# Nanobody design review: a DUF2218 domain-containing protein from Leeia

The target is a DUF2218 domain-containing protein from Leeia: MTIMLQSEAIVQTSEASRLLFKLCKHFARKIDVQFDERQARACFPWGGCHMQATAEDLVFRCQASSEDNLQQLQTVLQAHLELLTRKVPLTCCWSQPLDLS

Starting nanobody, numbered sequentially along its chain: EVQLVESGGGQVETGGSLRLSCQASGSISSALAMAWFRQRPGKEREFVATILILRDTITYGSSVKGRFTISRDNAKSTVYLQMNSLKPEDTAVYYCYALYGIPPSWGQGTQVTVSS

Co-folded model of the target and the binder:
Amino acid sequence: MTIMLQSEAIVQTSEASRLLFKLCKHFARKIDVQFDERQARACFPWGGCHMQATAEDLVFRCQASSEDNLQQLQTVLQAHLELLTRKVPLTCCWSQPLDLS
Amino acid sequence: EVQLVESGGGQVETGGSLRLSCQASGSISSALAMAWFRQRPGKEREFVATILILRDTITYGSSVKGRFTISRDNAKSTVYLQMNSLKPEDTAVYYCYALYGIPPSWGQGTQVTVSS
């Protein structure tokens, strides 16, 4: 039996493409990340994250097999986003986990 | 690799308080996040509290919000979990978590037992 939880955050920023690129360059040193300036797919130890940059939004969509793994993934993403936005902080507001099973 | 040592666990009656400590072998000011997770008997490990170090952004699990407080002391390289108004359902092994980079570091855990 496999549980798949999904959570999404939409971060409003005109810097979405730049932030996406910086995040993915950083993560690519440790994990498998395929990305360009508009979208990314990252494979973390705790689950997967699809990222999208539009003109106005940076969107994270995370999937994990447990609430523990989902929280760890969300923590990693939010901590790195805060690091990259230290002058003007941006935070993730994560949707309630959706069971896709 | 950063090592984490939890302490402060033990047995306490319902309504009581305990303070857990997690001492890190490295500076907490260089971490990205510190957190507490717990594993209740027969349950999967679950999130308790997180502090993102750069801005002290704190998040609590819904079952502990208002009763537990995460804090840190950079000089002692220590993170705390103050647990008040304890309930039997808070009985668990509590684990310290540190994110300096991927992968994170975990402590070995400390047992908290809340008796009725």
């Amino acid at each position: 039996m496999t549980i798949m939880l999904q959570s999404e955050a939409i971060v409003q920023t005109s810097e979405a493409s730049r932030l996406l690129f910086k995040l993915c360059k950083h993560f690519a040193r440790k994990i498998d990340v395929q990305f360009d300036e508009r979208q990314a797919r990252a494979c973390f130890p705790w689950g997967g994250c699809h990222m999208q940059a539009t003109a106005e939004d940076l969107v994270f969509r995370c999937q994990a097999s447990s609430e523990d793994n989902l929280q760890q993934l969300q923590t990693v993403l939010q901590a790195h986003l805060e690091l990259l936005t230290r002058k003007v902080p941006l935070t993730c507001c994560w949707s309630q986990p959706l069971d896709l099973s | 690799e950063v090592q984490l040592v939890e302490s402060g666990g033990g047995q306490v009656e319902t309504g009581g308080s305990l303070r857990l400590s997690c001492q890190a072998s490295g500076s907490i000011s260089s971490a990205l996040a510190m957190a507490w997770f717990r594993q209740r008997p027969g349950k999967e490990r679950e999130f308790v509290a997180t502090i993102l170090i750069l801005r002290d952004t704190i998040t609590y699990g819904s079952s502990v919000k208002g009763r537990f407080t995460i804090s840190r002391d950079n000089a002692k390289s220590t993170v705390y979990l103050q647990m008040n108004s304890l309930k039997p359902e808070d009985t668990a092994v509590y684990y310290c978590y540190a994110l300096y980079g991927i992968p994170p570091s975990w402590g070995q855990g400390t047992q908290v037992t809340v008796s009725s």

All structures and outcomes described here were computed, and none was measured in an experiment.

## 1. Arg55Leu

The binder's Arg55, in CDR2, formed a salt bridge with the target's Glu82, hydrogen-bonded to the backbone of Glu82, Thr85 and Arg86, and lay against Pro89. Replacing it with leucine was predicted to destabilize the complex severely, and no reliable binding mode emerged. Leucine offers neither charge nor side-chain hydrogen bonds, which the starting design may have needed here.

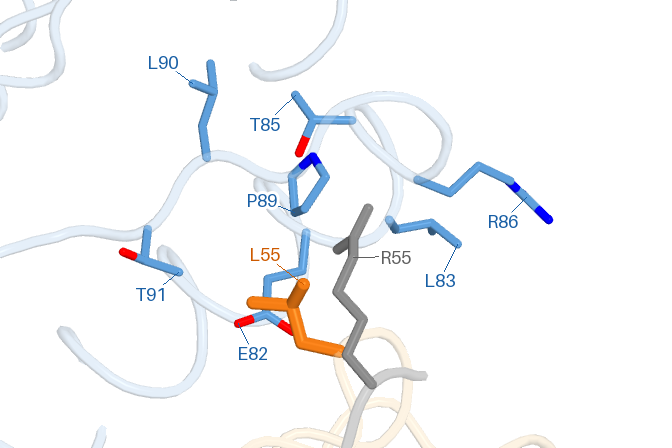
Arg55Leu overlaid on the earlier pose near Glu82, Arg86 and Pro89, with the old side chain gray, the new one orange and target residues blue. Each close-up shows one of several predicted models, with close polar atoms joined by dashes; only those that persist from model to model count as bonds in the text.

## 2. Leu32Gln and Arg55Asp

Leu32 in CDR1, which rested on the target's His80, became glutamine, while Arg55 became aspartate. The variant ranked far lower than the template, still the starting design, and could not be placed with confidence. Aspartate plausibly repelled the target's Glu82, though the glutamine may also have contributed.

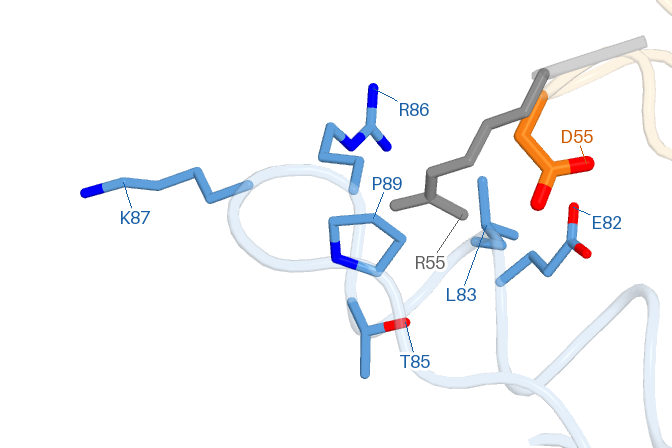
Arg55Asp overlaid on the earlier pose, beside the target's Glu82, Arg86 and Pro89.

## 3. Leu54Ala and Pro104Thr

Leu54 in CDR2 had contacted the target's Glu82 and Arg86, and Pro104 in CDR3 had leaned on the target's Trp46. With alanine and threonine in their places, the design was expected to be a weaker binder. It docked differently: Ala54 only grazed the target's Leu83, and Thr104 found no lasting partner. Losing nonpolar contact in both loops may have allowed the move.

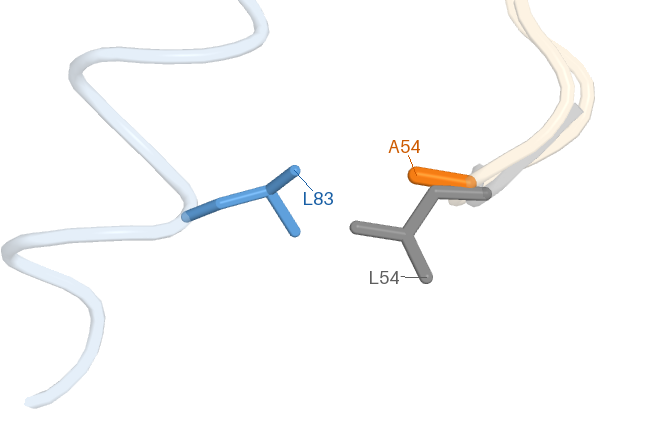
Leu54Ala near the target's Leu83, with the old binder overlaid on the new pose.

## 4. Arg55Lys

Lysine kept the positive charge of Arg55, the partner of the target's Glu82. The ranking was essentially unchanged, and the template stayed. Lys55 retained only the contact with the target's Pro89, so arginine's salt bridge and hydrogen bonds were apparently dispensable. The contacts do not explain why lysine was tolerated when leucine was not.

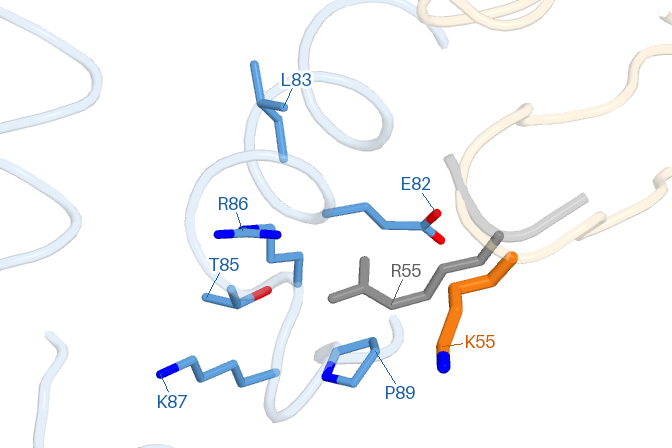
Arg55Lys with the target's Glu82, Thr85, Arg86 and Pro89.

## 5. Leu52Gln and Leu99Lys

Both leucines sat on a target helix, Leu52 of CDR2 against Gln78, Ala79 and Glu82, and Leu99 of CDR3 against Val76. Swapping them for glutamine and lysine was predicted to destabilize the complex greatly. No dependable pose remained, perhaps because polar groups were ill suited to covering the target's Ala79 and Val76.

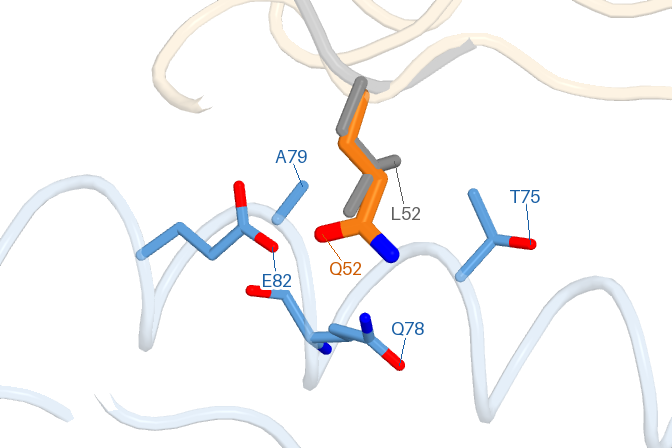
Leu52Gln overlaid on the earlier pose, facing the target's Gln78, Ala79 and Glu82.

## 6. Leu54Ile and Thr57Tyr

Isoleucine replaced Leu54, which touched the target's Glu82 and Arg86, and tyrosine replaced CDR2's Thr57, a hydrogen-bond partner of that glutamate. The pair ranked much lower, with its placement uncertain. Branching near the backbone at 54 or a bulky ring at 57 could have crowded this spot.

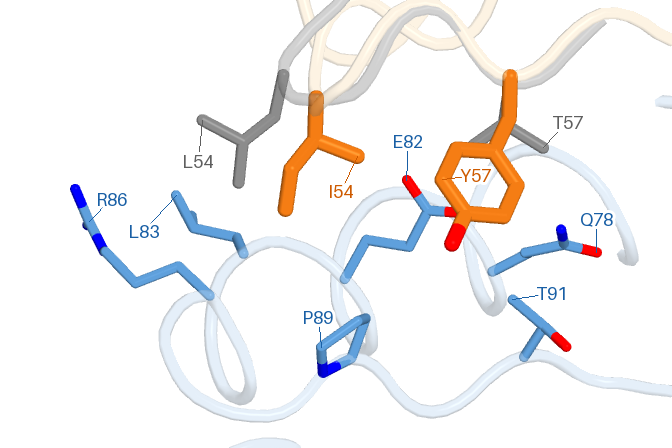
Leu54Ile and Thr57Tyr overlaid on the earlier pose, around the target's Glu82, Arg86 and Thr91.

## 7. Leu54Val and Arg55Leu

This trial changed the neighbouring binder residues that shared the target's Glu82 and Arg86. A far weaker binder was expected, and no convincing complex formed. Arg55Leu alone had done the same to this template, so little could be learned about valine.

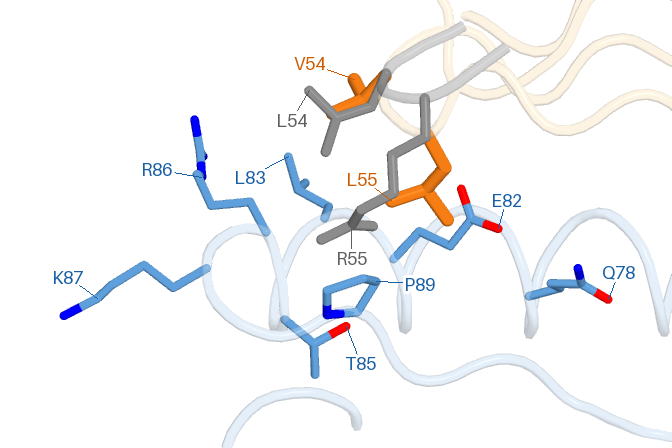
Leu54Val and Arg55Leu overlaid on the earlier pose, near the target's Glu82, Leu83 and Arg86.

## 8. Leu52Tyr

Leu52, lying across the target's Gln78, Ala79 and Glu82, became tyrosine. The swap was predicted to stabilize the complex, and this design became the template. Tyr52 kept those contacts, reached the target's Thr75 and hydrogen-bonded to Gln78. The binder's Leu54 also gained contact with Leu83, and its Tyr97 with Thr75. A broad ring with a polar tip probably suited this partly polar helix face.

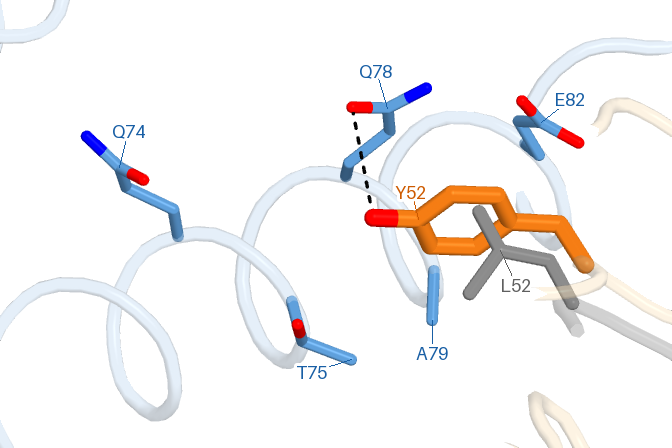
Leu52Tyr against the target's Thr75, Gln78, Ala79 and Glu82.

## 9. Thr50Pro

Thr50 in CDR2 only brushed the target's Thr75. With proline there, the design ranked far lower and lacked a trustworthy pose. So light a contact hardly explains the loss; proline more likely distorted the backbone leading to the binder's Tyr52.

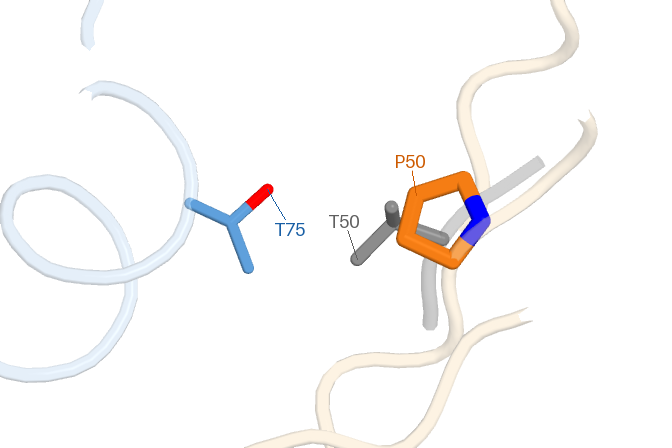
Thr50Pro beside the target's Thr75.

## 10. Leu32His

Histidine replaced Leu32, the CDR1 contact with the target's His80. The result was expected to be a much weaker binder. The pose shifted, leaving His32 on the target's Leu83. The binder's Tyr52 lost its hydrogen bond to Gln78, and its Ile102 lost a backbone hydrogen bond to Lys30 and contact with Val76. A rigid, polar ring seemed to fit poorly enough to disturb the other loops.

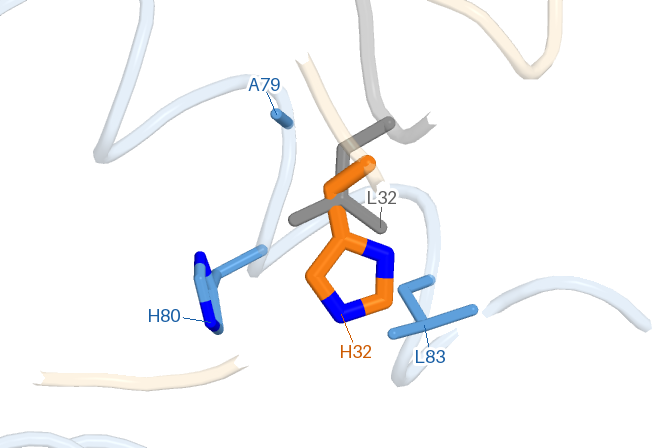
Leu32His with the target's Ala79, His80 and Leu83.

## 11. Leu54Ile and Leu99Arg

Leu54, now on the target's Leu83, became isoleucine, and Leu99, on the target's Val76, became arginine. Together they were predicted to destabilize the complex sharply, leaving no credible pose. As in trial 5, a charge facing Val76 was a likely cause, but neither swap was tested alone.

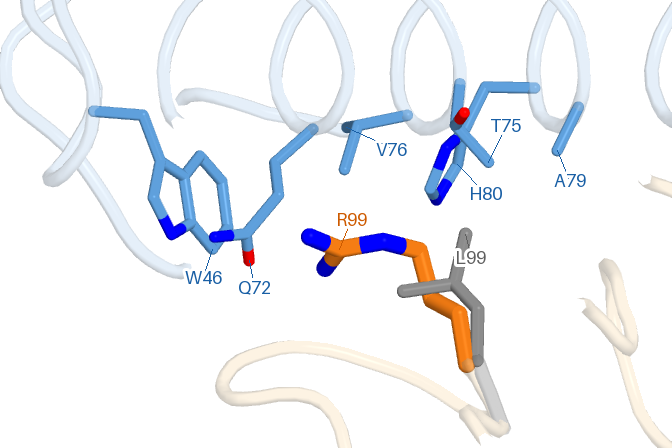
Leu99Arg overlaid on the earlier pose, near the target's Trp46, Val76 and His80.

## 12. Tyr52Met and Arg55Pro

Tyr52 spanned the target helix from Thr75 to Glu82, while Arg55 in this template hydrogen-bonded to the target's Thr85 and touched Pro89. Methionine and proline at these positions ranked far lower, and the docking was unresolved. Removing the ring, constraining the CDR2 backbone, or both could have been responsible.

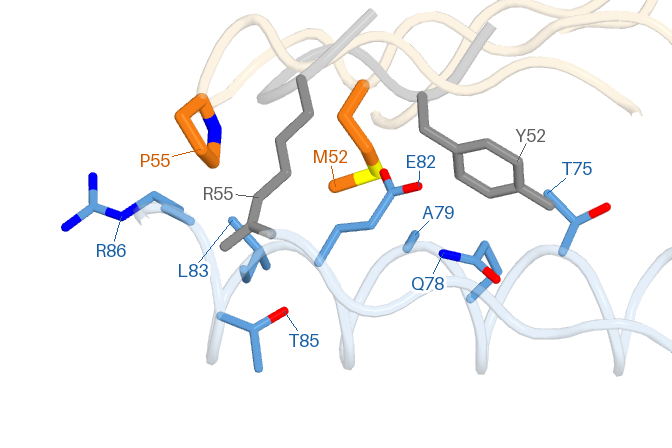
Tyr52Met and Arg55Pro with the target's Gln78, Ala79, Glu82 and Thr85.

## 13. Tyr52Ala and Arg55Ile

The same binder residues, covering the target's helix and its Thr85 and Pro89, became alanine and isoleucine. This variant was expected to be a far weaker binder and had no well-defined pose. Alanine presumably left much of the helix face uncovered, though isoleucine's share was unknown.

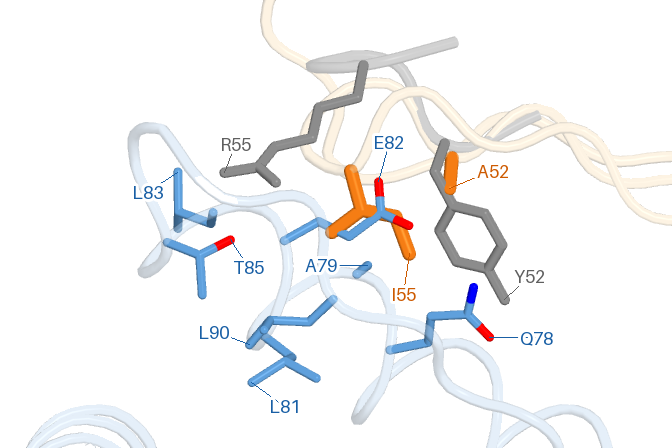
Tyr52Ala and Arg55Ile overlaid on the earlier pose, near the target's Gln78, Ala79, Glu82 and Thr85.

## 14. Gly101Asp and Pro103Val

Neither Gly101 nor Pro103 in CDR3 had a persistent contact with the target. Changing them to aspartate and valine ranked higher, and both swaps entered the template. Asp101 hydrogen-bonded to the target's His26 and, through its backbone, to His80, while Val103 stayed free of the target. The binder's Leu32 gained Ala79, and its Ile102 settled against Lys30, giving up its backbone bond there and its contact with Val76. An acid plausibly suited these histidines and lysine, but valine may also have helped by reshaping the loop.

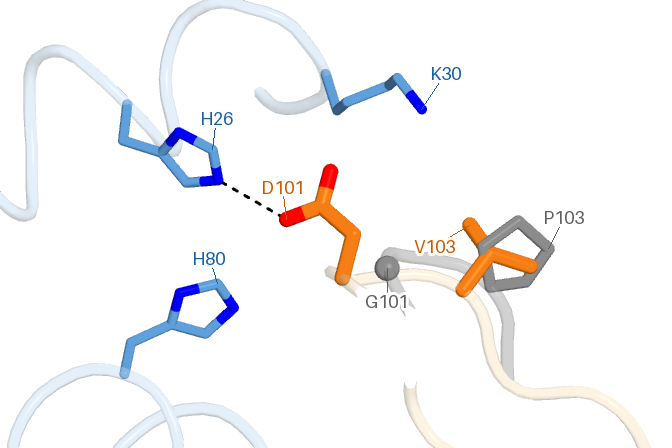
Gly101Asp and Pro103Val with the target's His26, Lys30 and His80.

## 15. Leu32Gln and Tyr97Ser

Leu32 now covered the target's Ala79, His80 and Leu83, and CDR3's Tyr97 lay on the target's Gln72 and Thr75. Substituting glutamine and serine was predicted to destabilize the complex heavily. Gln32 hydrogen-bonded to His80 and kept Leu83, but not Ala79. Ser97 lost hold of the target, and the binder's framework Trp106 left Gln72. The new hydrogen bond apparently could not repay the lost packing.

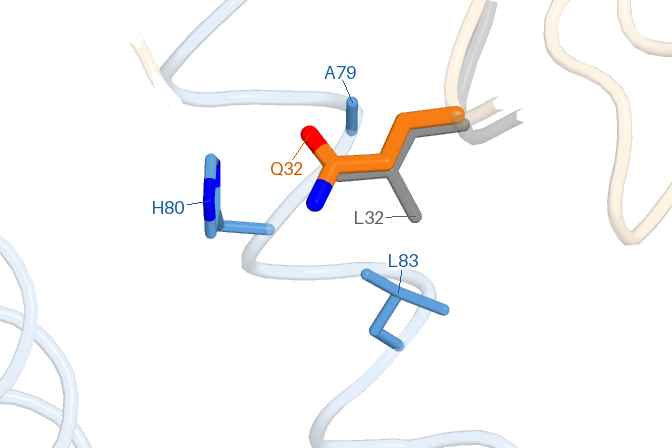
Leu32Gln against the target's Ala79, His80 and Leu83.

## 16. Arg55Leu

In the current template, Arg55 formed a salt bridge with the target's Glu82, touched Pro89 and hydrogen-bonded to Glu82, Thr85 and Leu90. Leucine ranked about level with it and was not adopted. Leu55 simply lay against Glu82 and Pro89. Given trial 1, the intervening swaps had probably anchored the binder well enough to do without a charge here.

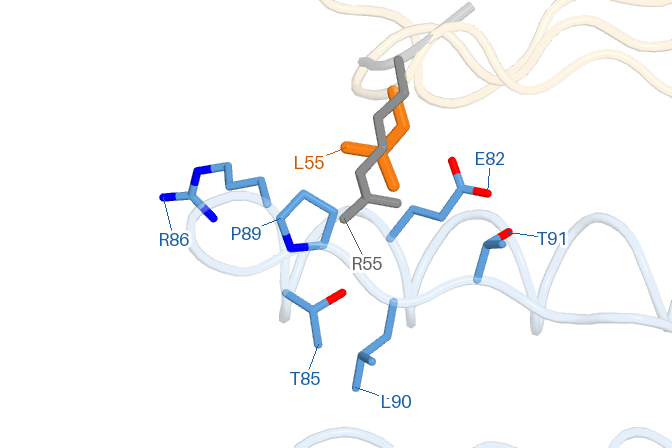
Arg55Leu with the target's Glu82, Thr85, Pro89 and Leu90.

## 17. Thr57Arg and Pro104Asn

Thr57, hydrogen-bonded to the target's Glu82, became arginine, and Pro104, on the target's Trp46, became asparagine. A weaker binder was expected. Yet Arg57 formed a salt bridge with Glu82 and reached Thr91, while Asn104 kept Trp46 and hydrogen-bonded to Gln72. The binder's Glu44 and Phe47 gained backbone-mediated hydrogen bonds with Glu67 and Gln71, respectively, but its Phe37 and Tyr97 both left Gln72. That aromatic packing may have outweighed the added polar contacts.

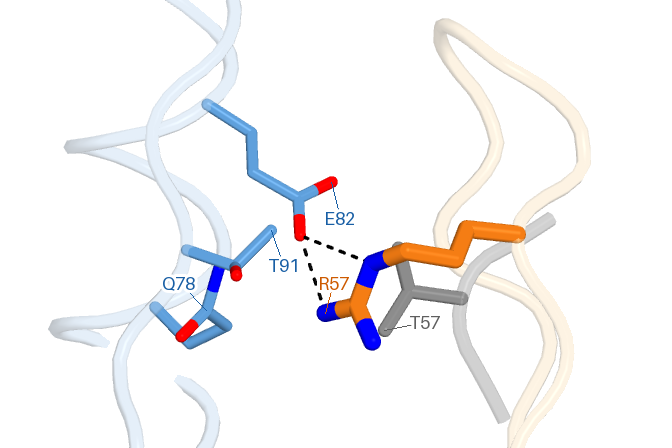
Thr57Arg with the target's Gln78, Glu82 and Thr91.

## 18. Leu54Ala and Arg55Leu

Alanine replaced Leu54, then resting on the target's Arg86, and leucine replaced Arg55 with its polar network around the target's Glu82. The pair was predicted to stabilize the complex and was carried into the template. Ala54 fitted against Glu82 and Leu83, and Leu55 covered Glu82, Arg86 and Pro89, although the binder's Tyr97 lost Gln72. Since Arg55Leu alone had been neutral, the gain pointed to alanine or the pairing, perhaps because it made room for Leu55 at Arg86. In trial 3, alanine had come with a different template and partner swap.

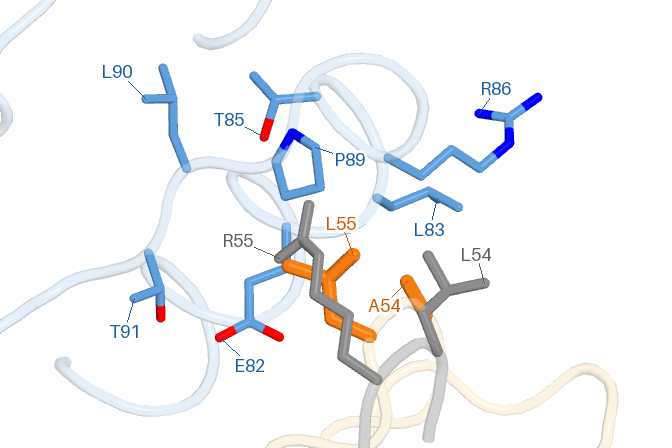
Leu54Ala and Arg55Leu with the target's Glu82, Leu83, Arg86 and Pro89.

## 19. Thr57Leu and Tyr97Leu

Leucine replaced both Thr57, bonded to the target's Glu82, and Tyr97, lying on the target's Thr75. The variant ranked far lower. Leu57 touched only the target's Thr91, Leu97 made no lasting contact, and the binder's Phe37 slipped off Gln72. The lost hydrogen bond and the lost ring could each have mattered.

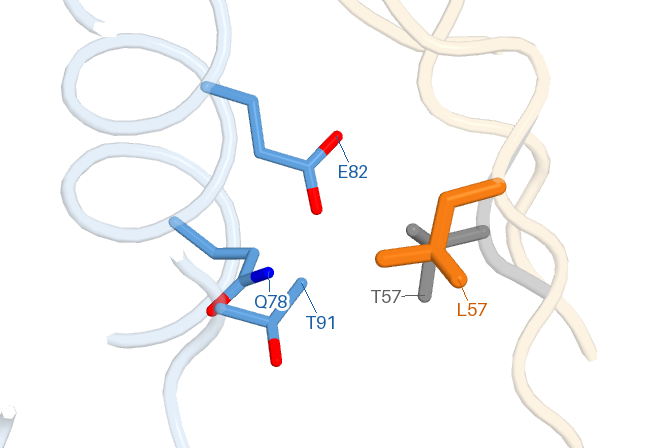
Thr57Leu near the target's Gln78, Glu82 and Thr91.

## What this target wants from a binder

The best design came from trial 18 and carried Leu52Tyr, Leu54Ala, Arg55Leu, Gly101Asp and Pro103Val. It ranked far higher than the start, with a confidently predicted interface.

Final sequence: EVQLVESGGGQVETGGSLRLSCQASGSISSALAMAWFRQRPGKEREFVATIYIALDTITYGSSVKGRFTISRDNAKSTVYLQMNSLKPEDTAVYYCYALYDIVPSWGQGTQVTVSS

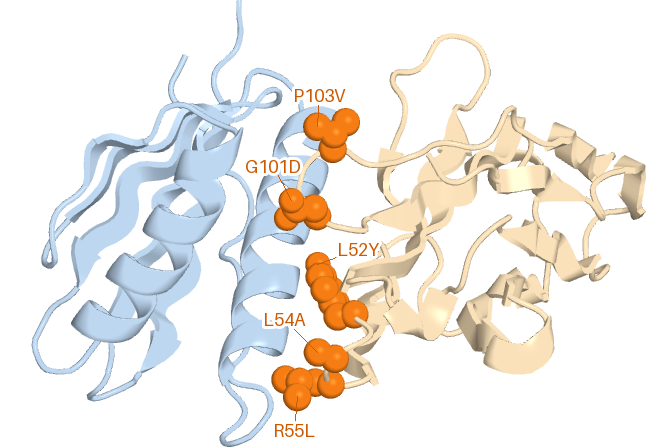
The final complex, with the target pale blue, the binder pale orange and side chains that differ from the start as orange spheres.

The predictions favor close coverage of the target's helical surface from Asp68 to Leu83. On the binder, that means tyrosine at 52 across Thr75 to Glu82, leucine at 32 on Ala79, His80 and Leu83, and leucine at 99 on Thr75 and Val76. The binder's aromatic Phe37, Phe47, Tyr97 and Trp106 cover Gln71, Gln72 and Thr75, while its Arg45 pairs with Asp68.

Around the target's Glu82, the modelled preference is for a small residue at binder position 54, leucine at 55 and a hydrogen-bonding threonine at 57. Leucine at 55 was tolerated only after other contacts had improved. In CDR3, the predictions favor Asp101, introduced with Val103, facing the target's His26 and His80 and forming a salt bridge with Lys30. Beside it, nonpolar Ile102 covers the target's Phe27, Lys30 and Trp46, and Pro104 also rests on Trp46.

The predictions argue against proline at binder position 50 and histidine at 32. On the weaker evidence of paired swaps, they also discourage charge at 99, isoleucine or valine at 54, larger residues at 57, and giving up Tyr52, Tyr97 or Pro104. Added hydrogen bonds or salt bridges did not raise the ranking when they came at the cost of aromatic packing on the helix.